User: The target is a DUF177 domain-containing protein: MNPEFSHRLPLAQVPAQGRDLRLEAGPAEREALARRFGLLALHALSADLRLLPDAEGAVQVTGRMTAELDQECGITLVPVRQSVAEPVAWRLVPEGMEPSDGEDDPDDIESEQGAADLGEALAQQLSLAIDPYPRAPGAELPEQAGGQEPHGPFASLLKLKRP

The starting minibinder is: SEVMREFRERYEEFLRENPGFSERSRAIVEALIEFNAGERLQKTFFVSRLRRRLFPLLAPEDREAFREFLRRFLQ

Expert: Every structure and every effect on binding described here comes from computation, not from measurement.

User: The first step is p.Asn36His, in the binder's second helix. What happens?

Expert: Computed binding stays about the same. Asparagine hydrogen-bonds to target Ser127, whereas histidine rests against target Leu128. Binder Glu39 picks up a bond to Ser127, which may offset the loss. The starting design remains the template.

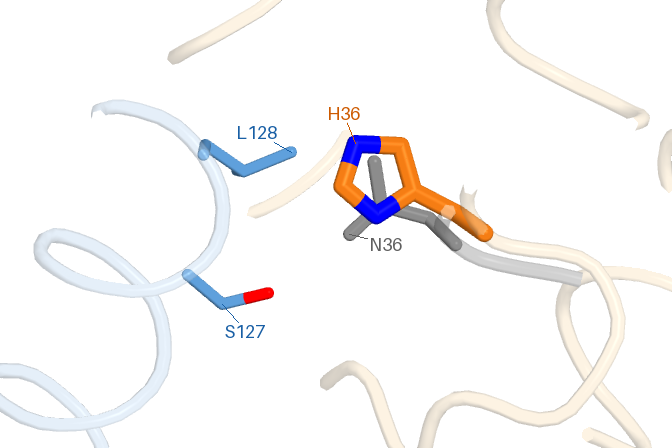
The p.Asn36His site, with the old side chain in gray, the new one in orange, and target Ser127 and Leu128 in blue. Throughout, dashed lines are the polar contacts of just the one model drawn; the text counts only contacts that most of the models share.

User: What about p.Arg71Lys, in the fourth helix?

Expert: No real change in affinity is expected. Arginine has no lasting contact with the target, and lysine only grazes target Asp101, so the position seems peripheral. The mutation is not kept.

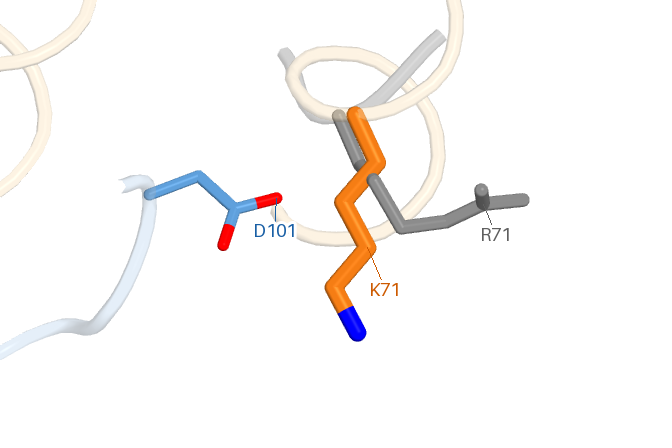
Mutation p.Arg71Lys beside target Asp101.

User: And p.Glu39Gln, in the loop between the second and third helices?

Expert: Computed binding goes up sharply. Glutamate forms a salt bridge with target Arg36; glutamine instead hydrogen-bonds to both that residue's side chain and its backbone, while still lying against target Phe37. An amide can donate a hydrogen bond as well as accept one, which probably suits this spot better than a carboxylate. Binder Ile28 also gains contact with target Leu157. This variant becomes the template.

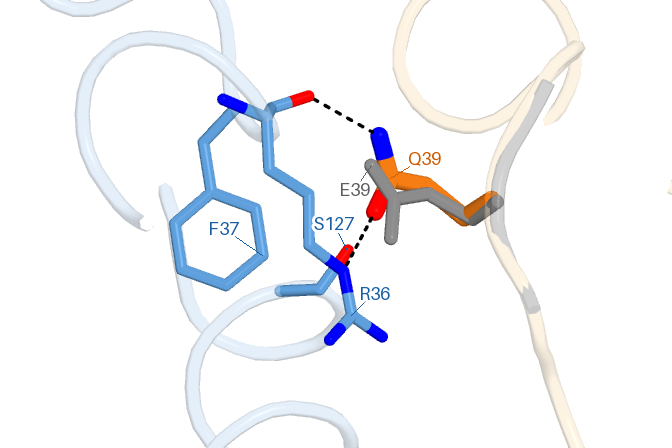
Mutation p.Glu39Gln with target Arg36, Phe37 and Ser127.

User: How does p.Phe45Thr, in the third helix, fare?

Expert: By the model, it is far less likely to bind. The phenylalanine ring nestles among target Asp107, Ile109, Gln124 and Gln125. With threonine, the binder cannot be placed reliably, so its new contacts are unknown. Presumably the small side chain cannot fill the ring's space. Phe45 stays.

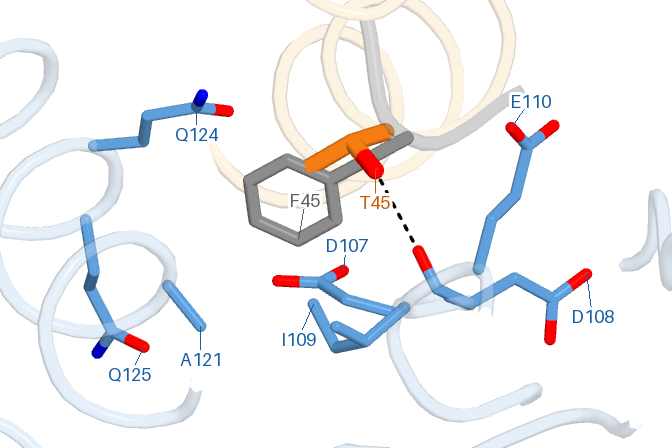
Mutation p.Phe45Thr amid target residues including Asp107, Ile109, Gln124 and Gln125.

User: What does p.Arg49Gly do, one helical turn along?

Expert: It is expected to reduce affinity greatly. Arginine makes salt bridges with target Glu86 and Asp107 and lies along target Gln125 and Leu128. Glycine merely brushes Asp107 and Leu128, and binder Arg53 loses its bond to the backbone of target Ala129. Losing both charge and bulk is the likely cause, and glycine may also loosen the helix. The template is unchanged.

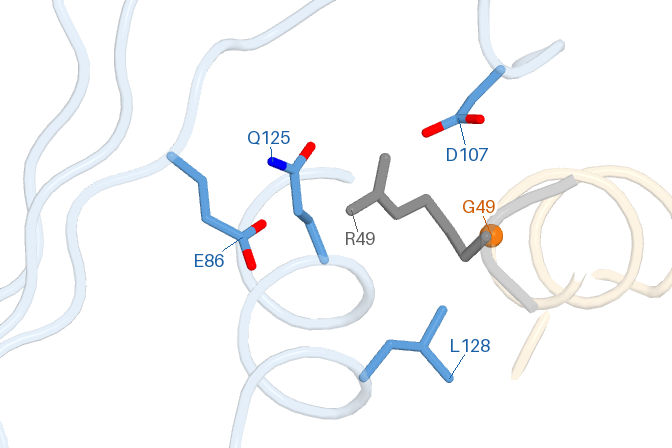
Mutation p.Arg49Gly with target Glu86, Asp107, Gln125 and Leu128.

User: Back in the loop, what comes of p.Gln39Leu?

Expert: Computed binding goes down steeply. No dependable bound arrangement emerges, so the explanation rests on the old contacts: leucine is similar in size to glutamine, but its side chain cannot make the hydrogen bonds to target Arg36. That suggests the polar tip matters, and Gln39 is retained.

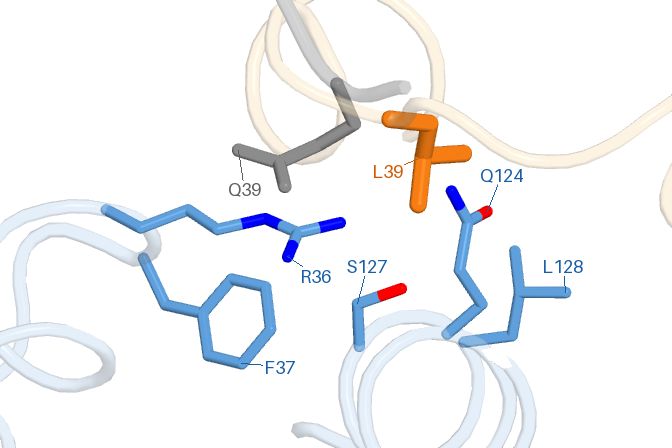
Mutation p.Gln39Leu near target Arg36, Phe37, Gln124, Ser127 and Leu128.

User: How about p.Arg49Lys, in the third helix?

Expert: The model rates this variant much less likely to bind. Lysine keeps the salt bridge to target Asp107 and hydrogen-bonds to target Gln125, but the bridge to target Glu86 is gone. Binder Arg53 also lets go of target Ala129. Positive charge alone appears insufficient; arginine's broad guanidinium group may be needed to span both acids. Arg49 stays.

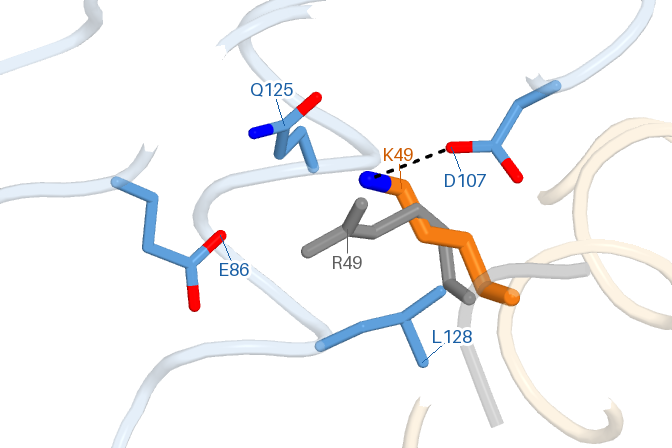
Mutation p.Arg49Lys among target Glu86, Asp107, Gln125 and Leu128.

User: And p.Arg40Lys, in the loop?

Expert: Computed binding goes down. Arginine pairs with target Glu4 and Glu120, while lysine pairs only with Glu4. Both keep backbone hydrogen bonds with target Arg36 and Gln124, and both sit near Arg36's like charge. The missing Glu120 bridge is therefore the probable cost, and the template keeps Arg40.

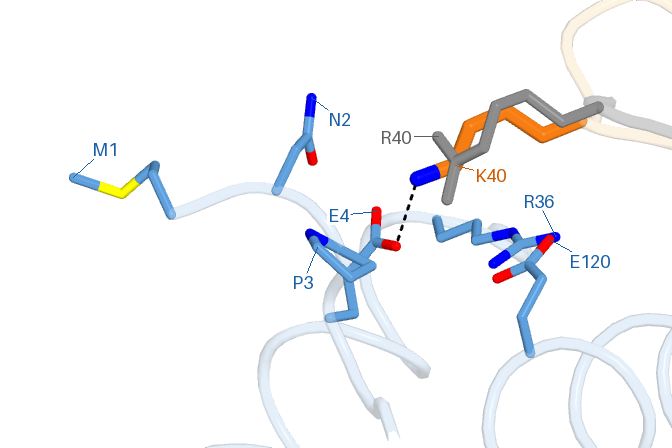
Mutation p.Arg40Lys with target residues including Glu4, Arg36 and Glu120.

User: What is the effect of p.Arg52Lys, in the third helix?

Expert: This mutation is expected to enhance affinity. Lysine preserves the hydrogen bond to the backbone of target Asp105 and the salt bridge with target Asp107, and now also presses against Asp107. The slimmer side chain may fit this acidic stretch more closely, although binder Ile28 loses touch with target Leu157. Lys52 joins Gln39 in the template.

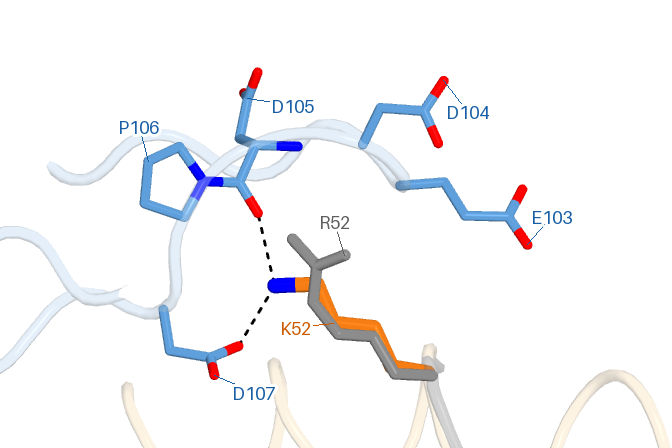
Mutation p.Arg52Lys along the target stretch from Glu103 to Asp107.

User: The next step is p.Ser48Thr, in the same helix. What follows?

Expert: A large drop in computed binding. Serine and threonine both touch target Asp107 and hydrogen-bond to it, so the contacts do not explain the result. The added methyl group might crowd the site or suit the helix poorly, but that is conjecture. Ser48 remains.

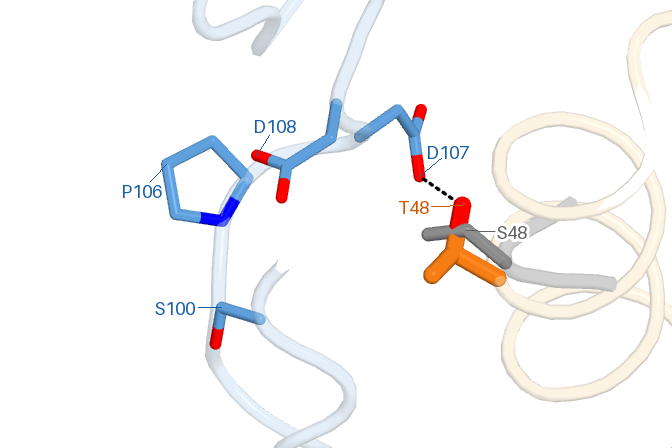
Mutation p.Ser48Thr beside target Ser100, Pro106, Asp107 and Asp108.

User: What does p.Leu41Phe do in the loop?

Expert: It makes the design more likely to bind, by the model. Leucine lies against target Gln124 and Leu128, and phenylalanine extends that patch to target Ser127. The wider ring plausibly covers this target helix more fully. Nearby, binder Phe45 gains contact with target Ala121, and binder Arg40 trades its backbone hydrogen bond with target Arg36 for packing. Phe41 is carried into the template.

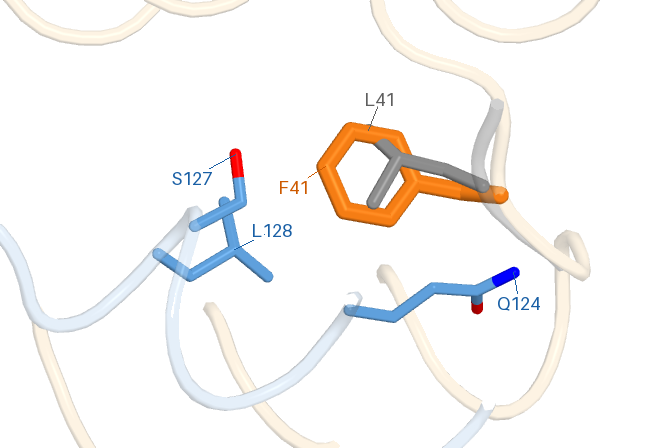
Mutation p.Leu41Phe with target Gln124, Ser127 and Leu128.

User: And p.Arg51Met, in the third helix?

Expert: Computed binding holds roughly level. Arginine forms a salt bridge with target Asp101 and leans on target Glu103; methionine hardly reaches Glu103. The bridge may be dispensable, or new contacts elsewhere, such as binder Leu32 against target Phe154, may compensate. The template keeps Arg51.

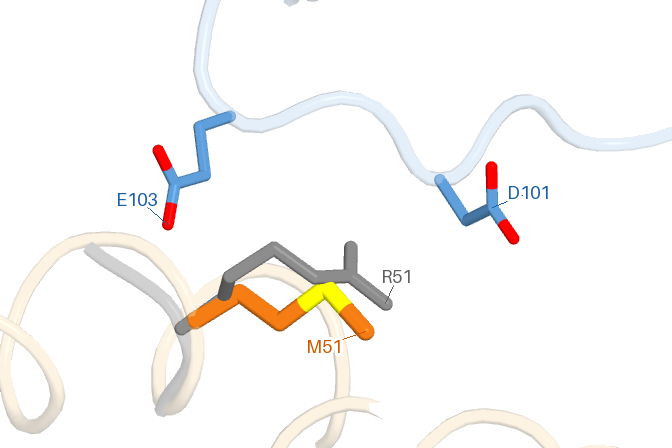
Mutation p.Arg51Met near target Asp101 and Glu103.

User: How does p.Arg53Asn, two residues on, compare?

Expert: By the model, it is about as likely to bind as the template. Arginine has a salt bridge to target Glu86, hydrogen bonds to the backbone of target Leu128 and Ala129, and contact with target Pro153. Asparagine offers only a hydrogen bond to Glu86. The contacts do not show why so much can be lost so cheaply. Arg53 stays.

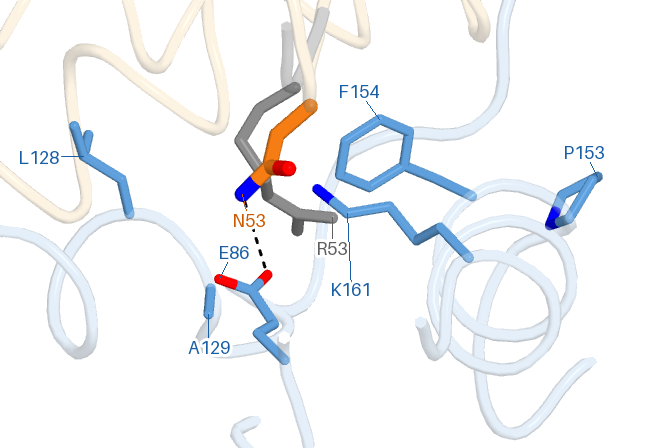
Mutation p.Arg53Asn with target residues including Glu86, Leu128, Ala129 and Pro153.

User: What about p.Ile28Tyr, in the second helix?

Expert: Expected affinity is essentially unchanged. Both side chains meet target Phe154, with isoleucine also touching target Leu157 and tyrosine target Leu158. One hydrophobic contact seems to stand in for another. The mutation is not adopted.

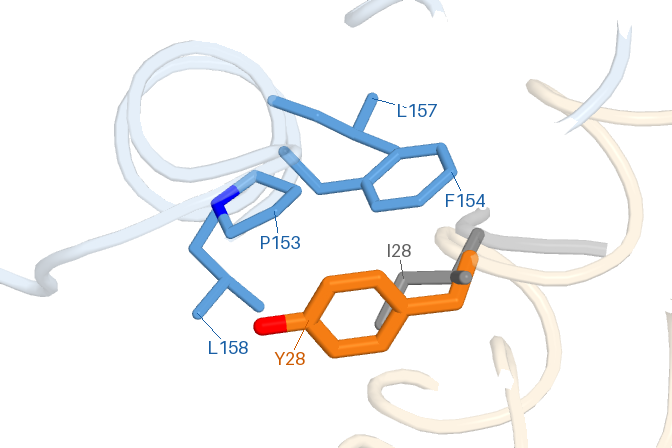
Mutation p.Ile28Tyr among target Pro153, Phe154, Leu157 and Leu158.

User: What happens with p.Gln39Trp, in the loop?

Expert: It is expected to reduce affinity. Tryptophan rests on target Glu4, Arg36 and Phe37 but makes neither of glutamine's hydrogen bonds to Arg36. As with leucine, hydrophobic surface apparently cannot replace those polar contacts. Gln39 stays in the template.

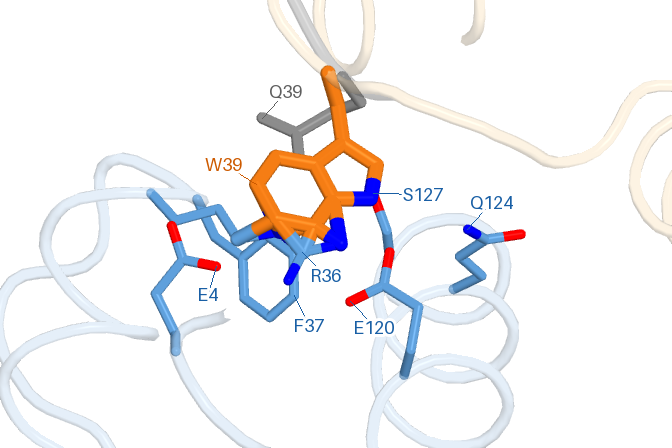
Mutation p.Gln39Trp with target residues including Glu4, Arg36 and Phe37.

User: And p.Glu34Asn, in the second helix?

Expert: Computed binding hardly moves. Glutamate hydrogen-bonds to target Tyr133, while asparagine finds no consistent partner. Binder Leu32 gains contact with target Phe154, so the lost bond may be either minor or offset. The template stands.

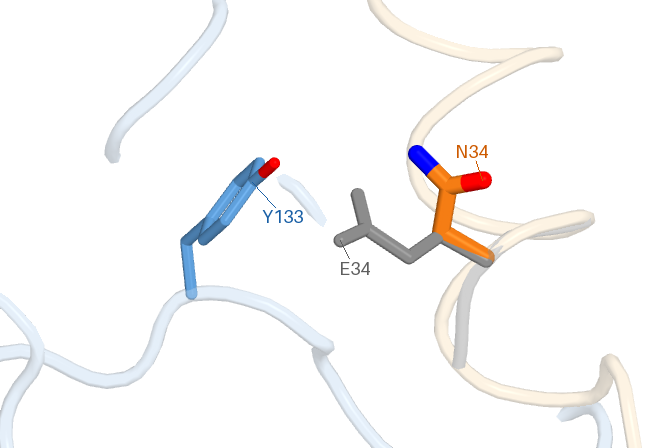
Mutation p.Glu34Asn beside target Tyr133.

User: Which design comes out best overall?

Expert: The one carrying p.Glu39Gln/p.Leu41Phe/p.Arg52Lys. Its computed binding is far above that of the start, and its interface is predicted with confidence.

Its sequence is: SEVMREFRERYEEFLRENPGFSERSRAIVEALIEFNAGQRFQKTFFVSRLRKRLFPLLAPEDREAFREFLRRFLQ

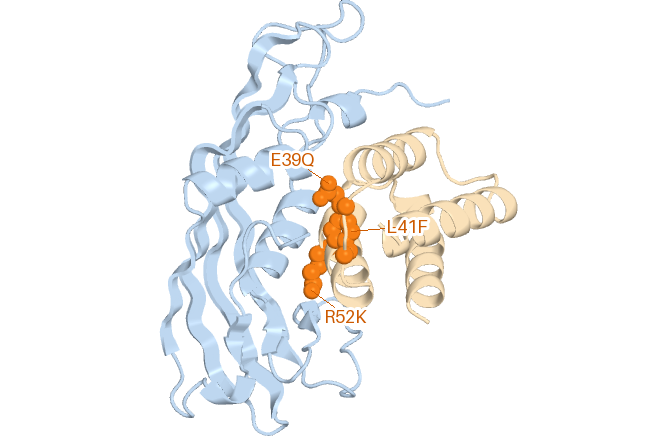
The whole final complex, with the target in pale blue, the binder in pale orange, and binder Gln39, Phe41 and Lys52 as orange spheres.

User: What does this target want from a binder?

Expert: The predictions favor an interface carried by the binder's central loop and third helix. In the loop, they prefer glutamine at 39 to hydrogen-bond with target Arg36, arginine at 40 to reach target Glu4 and Glu120, and phenylalanine at 41 to cover target Gln124, Ser127 and Leu128.

In the third helix, the preferred residues gather around target Asp107: a large aromatic ring at 45, a small serine at 48, an arginine at 49 that also engages target Glu86, and lysine at 52. Binder positions 28, 34, 36, 51, 53 and 71 each tolerate the one substitution tried, even where the original residue looks well connected.

The predictions argue against acidic or hydrophobic side chains at 39, threonine at 45 or 48, and glycine at 49. They also disfavor lysine at 40 and 49, where arginine links two target acids, although the same swap is favored at 52, where it pairs with just one.